# Designing a minibinder for bacteriophage lambda head decoration protein D

The starting design is a 65-residue minibinder whose fourth strand pairs, backbone to backbone, with bacteriophage lambda head decoration protein D.

Target sequence: MAVTTTLSNHYKYMLLTNAIDMDNDLFKVILMVDTFVFDPDSHATLADVTASQLATGNGYTQNTATLTKTAPVIEDDAQDLATIAWDDVQWTATGGIIGPFKSAIIYDDTTVDKTVFGHIDLGAPIQVADGNIVILRGLSLEI

Starting design: DEVVEEEVREEYYVDDDGRERLSGYVRIRRDKNGNEIEETREYFAISPDGARIRVVLILRFKLPQ

Predicted starting complex, target first:
Amino acid sequence: MAVTTTLSNHYKYMLLTNAIDMDNDLFKVILMVDTFVFDPDSHATLADVTASQLATGNGYTQNTATLTKTAPVIEDDAQDLATIAWDDVQWTATGGIIGPFKSAIIYDDTTVDKTVFGHIDLGAPIQVADGNIVILRGLSLEI
Amino acid sequence: DEVVEEEVREEYYVDDDGRERLSGYVRIRRDKNGNEIEETREYFAISPDGARIRVVLILRFKLPQ
Repeated sequence: MAVTTTLSNHYKYMLLTNAIDMDNDLFKVILMVDTFVFDPDSHATLADVTASQLATGNGYTQNTATLTKTAPVIEDDAQDLATIAWDDVQWTATGGIIGPFKSAIIYDDTTVDKTVFGHIDLGAPIQVADGNIVILRGLSLEI
Repeated sequence: DEVVEEEVREEYYVDDDGRERLSGYVRIRRDKNGNEIEETREYFAISPDGARIRVVLILRFKLPQ
């Protein structure tokens, strides 16, 4: 099972036009149903993907998982990169199954259009039964 | 608190070129009687163009006896 990630083209555009403040904007993460297929060209905003978001229930609530920075943004001159990192995000199944979901979307909740930042393909459909946990650990962007 | 033993296994996937790549780990935790009580699966993200978004997927299962 392989986890893979993709940036949206709209995010790249918004970054280059100084329309996103990666340091101060509020980002959220959502889970996508197993039939959702991400398209970096057309899935530009929350509105573009929301119909395929996993429904609220059993320990998952739509549009509520906020990314909190673990530390200030790092300039790493030794590795020739900069890093922003966020605290772990988790969902605990209660009262039923969370899923099936196959991917997650990160979006910018501060921009007017709720810009989709990126897509995390989880590699397989996931169902998390009552009492079990899914965690996204060590979420970060390096550029 | 009742965990006394942990077994760790590596997991691999085959990429588009047919190469075997490490994708994560499966950890099995056991009680003093050898019963499996928890399974944790960890998968780290792979990016074809480098590690732009980094993440580890963790699935934690409580196993019935």

Binder residues 52 to 60 run antiparallel to the target's Ile133 to Glu142, with Ile53, Val55, Leu57 and Leu59 facing hydrophobic side chains. Other binder residues meet the target's N-terminus. All structures and binding changes here are computed, not measured. Mutated positions are always the binder's, and the residues they touch are the target's.

## Step 1: R54T + L57H + R60H

Arg54 forms a salt bridge with Glu142, Leu57 touches Val3 and Leu122, and Arg60 rests on Ile133. What do threonine and histidines do here?

Predicted affinity falls, and no reliable pose emerges. Polar histidine may suit the hydrophobic site at 57 poorly, and threonine cannot keep the salt bridge.

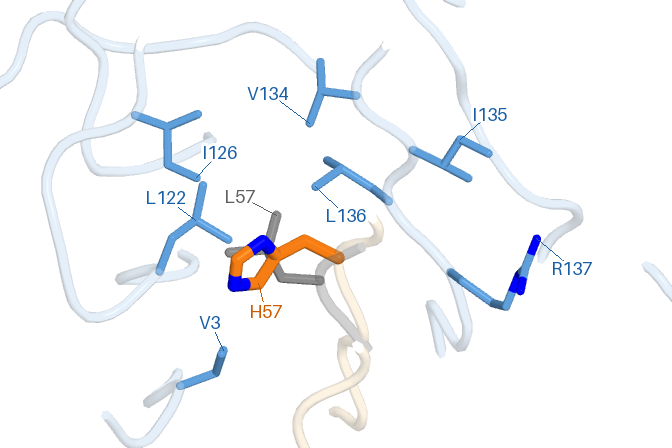
L57H near the target's Val3 and Leu122, with the old side chain gray, the new one orange and target residues blue. In every panel, a dashed line is a polar contact in that particular model; the text counts only contacts that most of the models share.

## Step 2: Y43H + L59T + R60N

Tyr43 lies against Met1, Leu59 against Ile126 and Val134, and Arg60 near the like-charged Arg137. How do smaller polar residues fare?

The design is predicted to bind more weakly, with uncertain placement. Lost hydrophobic contact at 59 may outweigh any relief of repulsion.

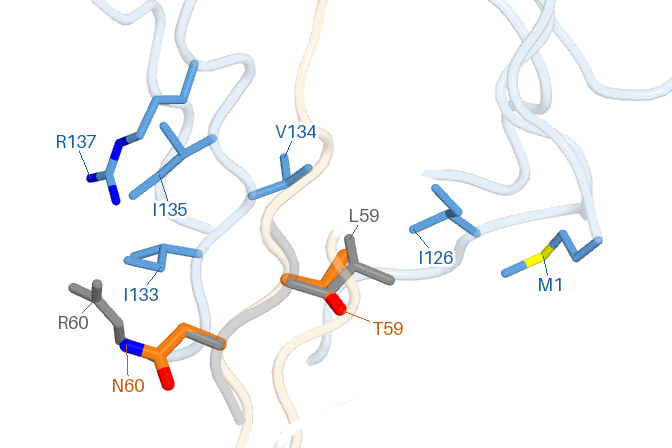
R60N and L59T near the target's Ile126, Val134 and Arg137.

## Step 3: I46P + R52K + V55I

Ile46 shares a backbone hydrogen bond with Val3, Arg52 touches Leu7, and Val55 nestles among Ile120, Leu136 and Leu139. What follows from proline and two conservative swaps?

Predicted affinity is lower, and the pose is unresolved. Proline may disturb the backbone pairing, or isoleucine may crowd the site at 55.

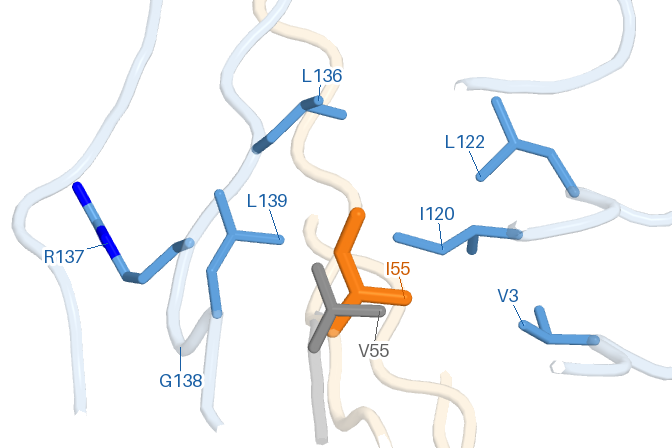
V55I among the target's Ile120, Leu136 and Leu139.

## Step 4: R52E + V56P + L59F

Arg52 and Val56 pair with the backbone of Glu142 and Arg137, respectively, while Leu59 meets Ile126 and Val134. How does the strand respond?

The combination is predicted to be deleterious and yields no dependable pose. Proline lacks a backbone NH, so it probably interrupts the pairing.

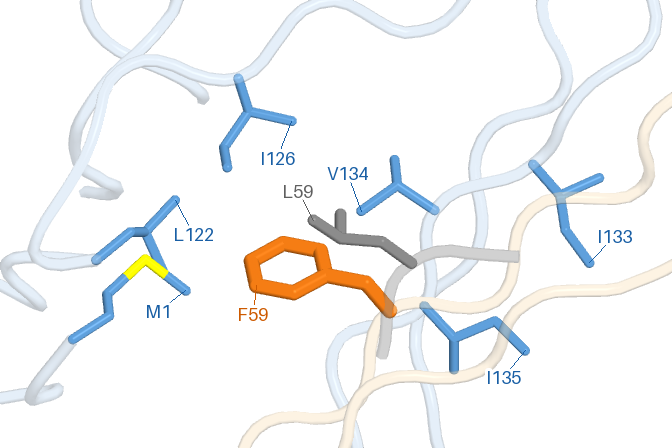
L59F near the target's Ile126 and Val134.

## Step 5: R52F + I53L + L57V

Arg52 touches Leu7, Ile53 contacts Thr5, Leu7 and Phe117, and Leu57 meets Val3 and Leu122. What happens with these hydrophobic replacements?

Predicted affinity rises, making this the best design so far. Phe52 lies against Glu142, Leu53 and Val57 keep their predecessors' partners, and the binder's Ile46 gains a backbone bond to Thr5. A closer fit along the target's N-terminus may help, though no mutation can be credited alone.

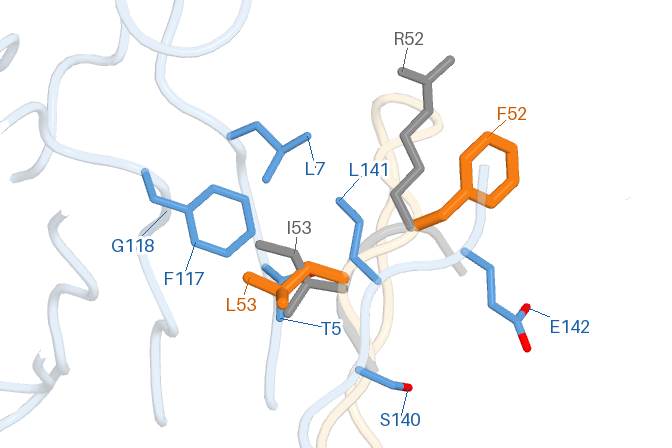
I53L and R52F near the target's Thr5, Leu7, Phe117 and Glu142.

## Step 6: Y13E + Y43N + V57L

Tyr13 touches Ala2, Tyr43 covers Met1 and Val3, and Val57 meets Val3 and Leu122. What comes of replacing both rings and restoring leucine?

The design is predicted to bind much more tightly and is carried forward. The pose shifts: Leu57 reaches Leu122 and Ile126, Asn43 hydrogen-bonds to Thr5, and the binder's Glu11 engages Met1 and Ala2. Glu13 has no lasting contact, and the binder's Ile46 loses its backbone bonds. Removing the rings may let the binder settle differently.

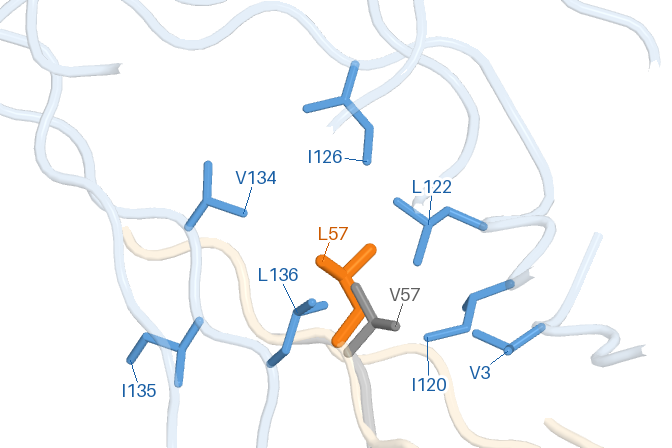
V57L near the target's Leu122 and Ile126.

## Step 7: E42F + F52R + L59Y

Glu42 grazes Ala2 and Val3, Phe52 pairs with Glu142's backbone, and Leu59 contacts Ile126 and Val134. What does redistributing aromatic rings do?

Predicted affinity falls sharply, leaving no credible pose. Tyrosine may be too large or polar for position 59.

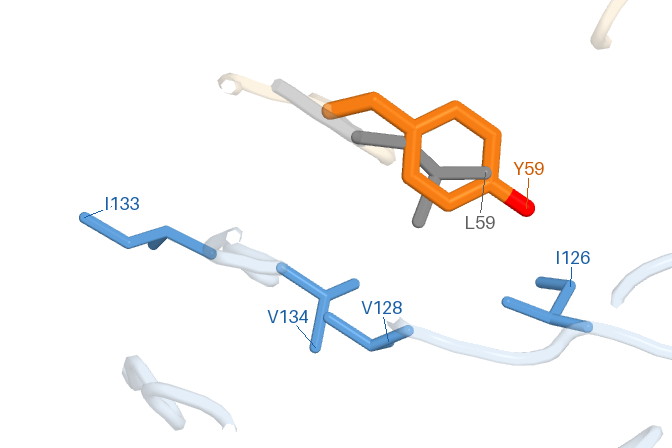
L59Y near the target's Ile126 and Val134.

## Step 8: L53K + V56D + L59Q

Leu53 sits among Thr5, Leu7, Ile106 and Phe117, Val56 against Arg137, and Leu59 against Ile126 and Val134. How do polar side chains compare?

Predicted affinity is far lower, and the binder cannot be placed reliably. Aspartate might attract Arg137, but burying lysine and glutamine probably costs more.

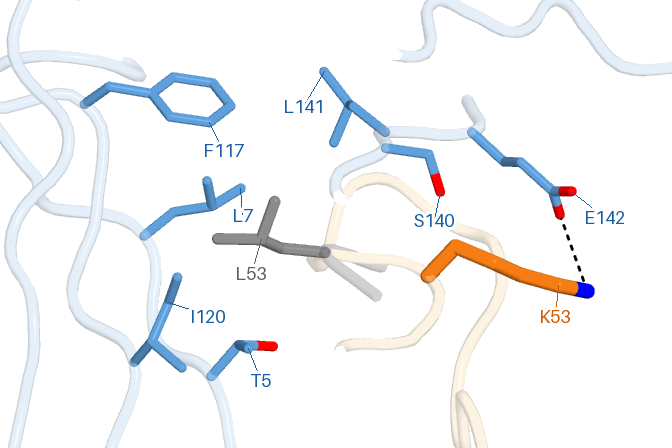
L53K near the target's Thr5, Leu7 and Phe117.

## Step 9: A45R + K62P + L63K

Ala45 and Leu63 have no lasting contacts, while Lys62 hydrogen-bonds to Asp130 and Asn132. What do these loop mutations bring?

They are predicted to be beneficial, giving a new best design so far. Arg45 forms a salt bridge with Glu142, and Lys63 with Asp130. Pro62 rests on Asn132, and the binder's Gln65 bonds to the backbone of Gln127 and Ala129. Charge pairing at both ends of the strand plausibly helps, and proline may steady the tail.

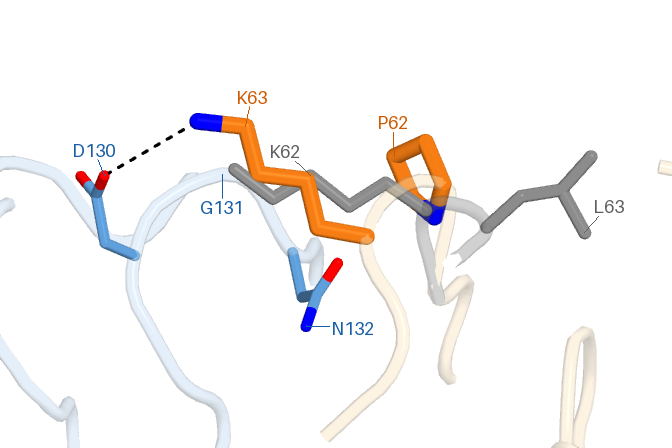
K62P and L63K beside the target's Asp130, Gly131 and Asn132.

## Step 10: R41F + N43Y + L53A

Arg41 bonds to the backbone of Leu122 and Ala124, Asn43 touches Val3, and Leu53 occupies the site by Phe117. What if bulk moves from 53 to the neighboring strand?

The design is predicted to bind far more weakly. The pose shifts, Phe41 touches Met1 instead, Tyr43 covers the N-terminus, and Ala53 takes over pairing with Ser140. The binder's Phe52 moves onto Phe117, suggesting that the strand slips when alanine leaves that site unfilled.

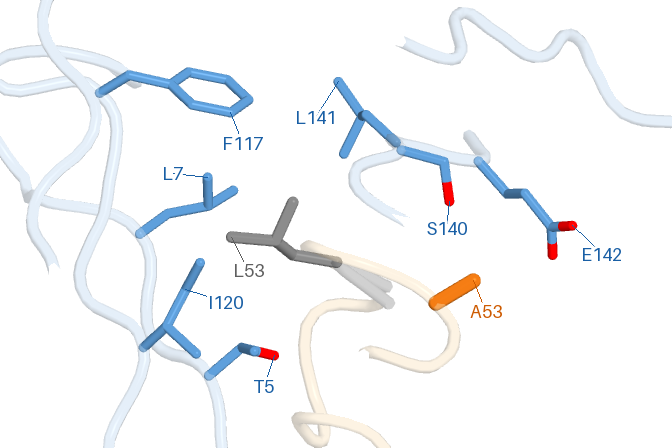
L53A near the target's Phe117, Ser140 and Glu142.

## Step 11: L53M + R54T + R60K

Leu53 reaches Leu7 and Ile106, Arg54 bonds to Gly138's backbone, and Arg60 lies on Ile133 and Ile135. How do these replacements compare?

Predicted affinity falls. Met53 keeps Phe117 but loses Leu7 and Ile106, Thr54 loses the Gly138 bond, and Lys60 preserves the packing. The losses at 53 and 54 are the likelier causes.

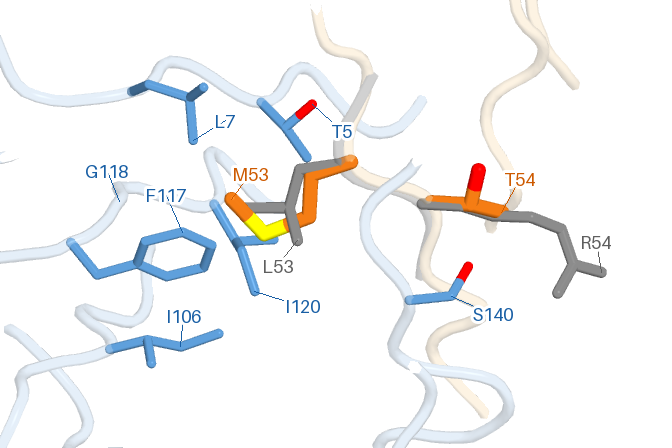
L53M and R54T near the target's Leu7, Ile106, Phe117 and Ser140.

## Step 12: L57Y + I58G + F61Y

Leu57 meets Leu122 and Ile126, Ile58 covers Ile135 and Arg137, and Phe61 touches Val128 and Asn132. What do two tyrosines and a glycine do?

They are predicted to be strongly deleterious. Tyr57 adds Val134, but Gly58 keeps only its backbone bond, Tyr61 loses Val128, and the binder's Glu11 leaves the N-terminus. Glycine probably sacrifices strand rigidity as well as packing.

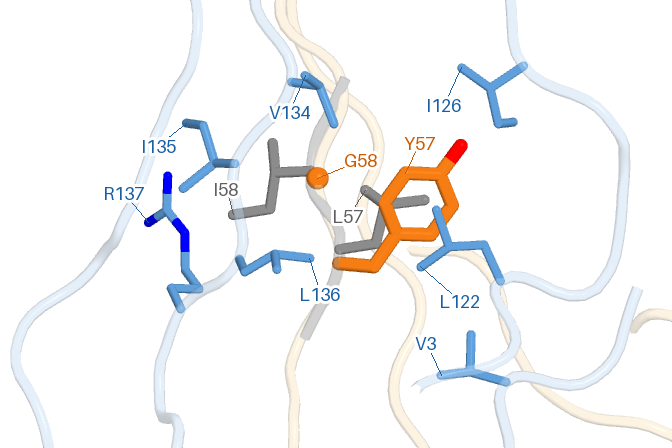
L57Y and I58G near the target's Leu122, Val134, Ile135 and Arg137.

## Step 13: E42A + R54K + L59F

Glu42 only brushes the N-terminus, Arg54 bonds to Gly138, and Leu59 contacts Ile126 and Val134. How does phenylalanine fare at 59 in this company?

Predicted affinity is much lower. Ala42 remains peripheral and Phe59 adds Val128, but Lys54 loses the Gly138 bond and the binder's Lys63 loses its salt bridge. The larger ring may displace neighboring contacts.

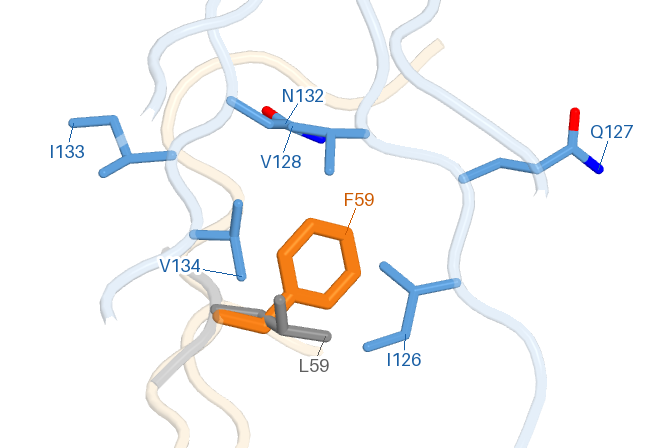
L59F near the target's Ile126, Val128 and Val134.

## Step 14: R41L + I58M + Q65M

Arg41 and Gln65 hydrogen-bond to backbone in the target's loop from Leu122 to Ala129, and Ile58 covers Ile135 and Arg137. What do leucine and methionines offer?

Predicted affinity drops steeply, with no trustworthy pose. These side chains cannot donate hydrogen bonds, which probably loosens the hold on that loop.

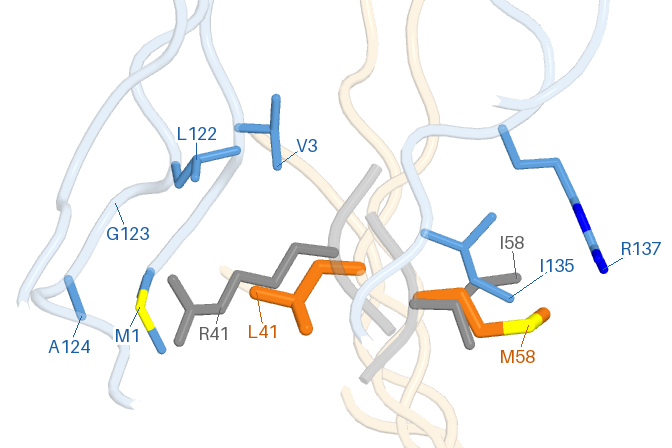
I58M and R41L near the target's Leu122, Ala124, Ile135 and Arg137.

## Step 15: I46P + F61Y + P62K

Ile46 now has no persistent contact, Phe61 touches Val128 and Asn132, and Pro62 rests on Asn132. What happens when proline changes loops and Phe61 gains a hydroxyl?

The design is predicted to bind much more weakly. Pro46 stays clear and Lys62 regains its hydrogen bonds, but Tyr61 loses Val128 and the binder's Lys63 loses its bridge to Asp130. The tail may be less well positioned.

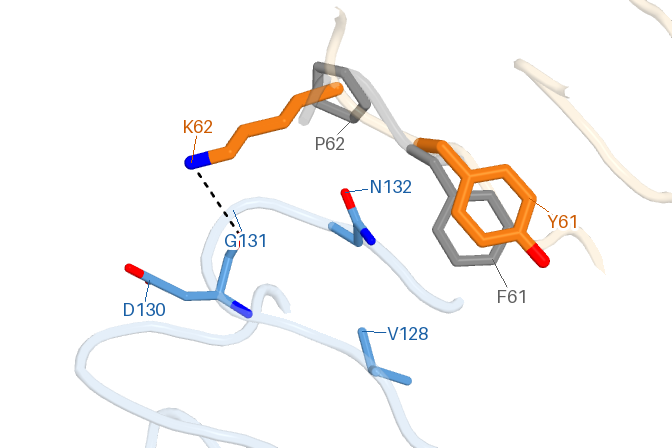
P62K and F61Y near the target's Val128, Asp130 and Asn132.

## Step 16: V26Y + N43L + F52I

Val26 touches Met1 and Ala2, Asn43 meets Val3, and Phe52 pairs with Glu142's backbone. What does this reshaping do?

Predicted affinity is far lower. Leu43 and Ile52 keep those contacts, but Tyr26 disengages, and the binder's Glu11 and Arg41 lose bonds to Ala2 and Leu122. Extra bulk near the N-terminus may be responsible, though the contacts do not fully explain so large a fall.

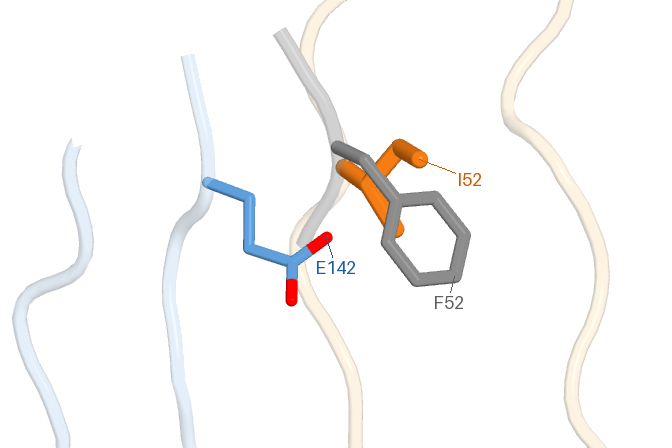
F52I beside the target's Glu142.

## The final design

The best design overall comes from step 9. It carries Y13E + Y43N + A45R + R52F + I53L + K62P + L63K and is predicted to bind far more tightly than the start, with a confidently modelled interface.

Final design: DEVVEEEVREEYEVDDDGRERLSGYVRIRRDKNGNEIEETRENFRISPDGAFLRVVLILRFPKPQ

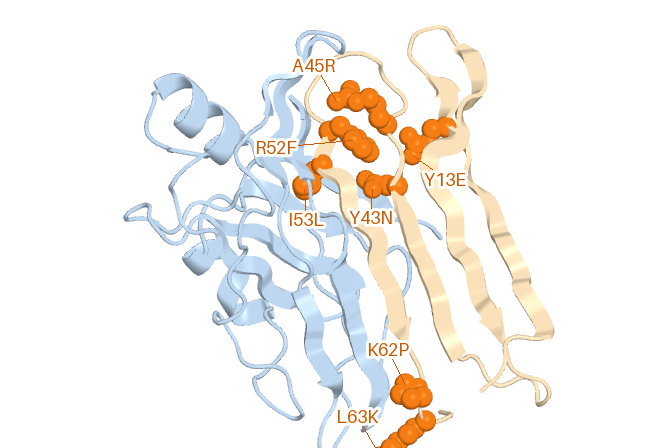
The whole final complex, with the target pale blue, the binder pale orange and side chains that differ from the start as orange spheres.

## What this target wants

Because mutations came in groups, individual preferences are inferences. The predictions favor an unbroken binder strand from 52 to 60, paired with the target's Ile133 to Glu142. Its core is aliphatic: Leu53 by Phe117, Val55 by Leu136, Leu57 by Leu122, and Leu59 by Ile126 and Val134. Phe52, Val56, Ile58 and Phe61 complete the favored hydrophobic set.

Around that core, they favor binder Arg45 and Lys63 opposite the target's Glu142 and Asp130, with Pro62 shaping the tail. The binder's Arg41, Arg54 and Gln65 supply hydrogen bonds to target backbone, while its Glu11 and compact Val26 and Asn43 accommodate the N-terminus.

They disfavor proline or glycine within the pairing strand, polar residues in its core, alanine at 53, aromatic rings at 57 or 59, and extra bulk beside the target's N-terminus.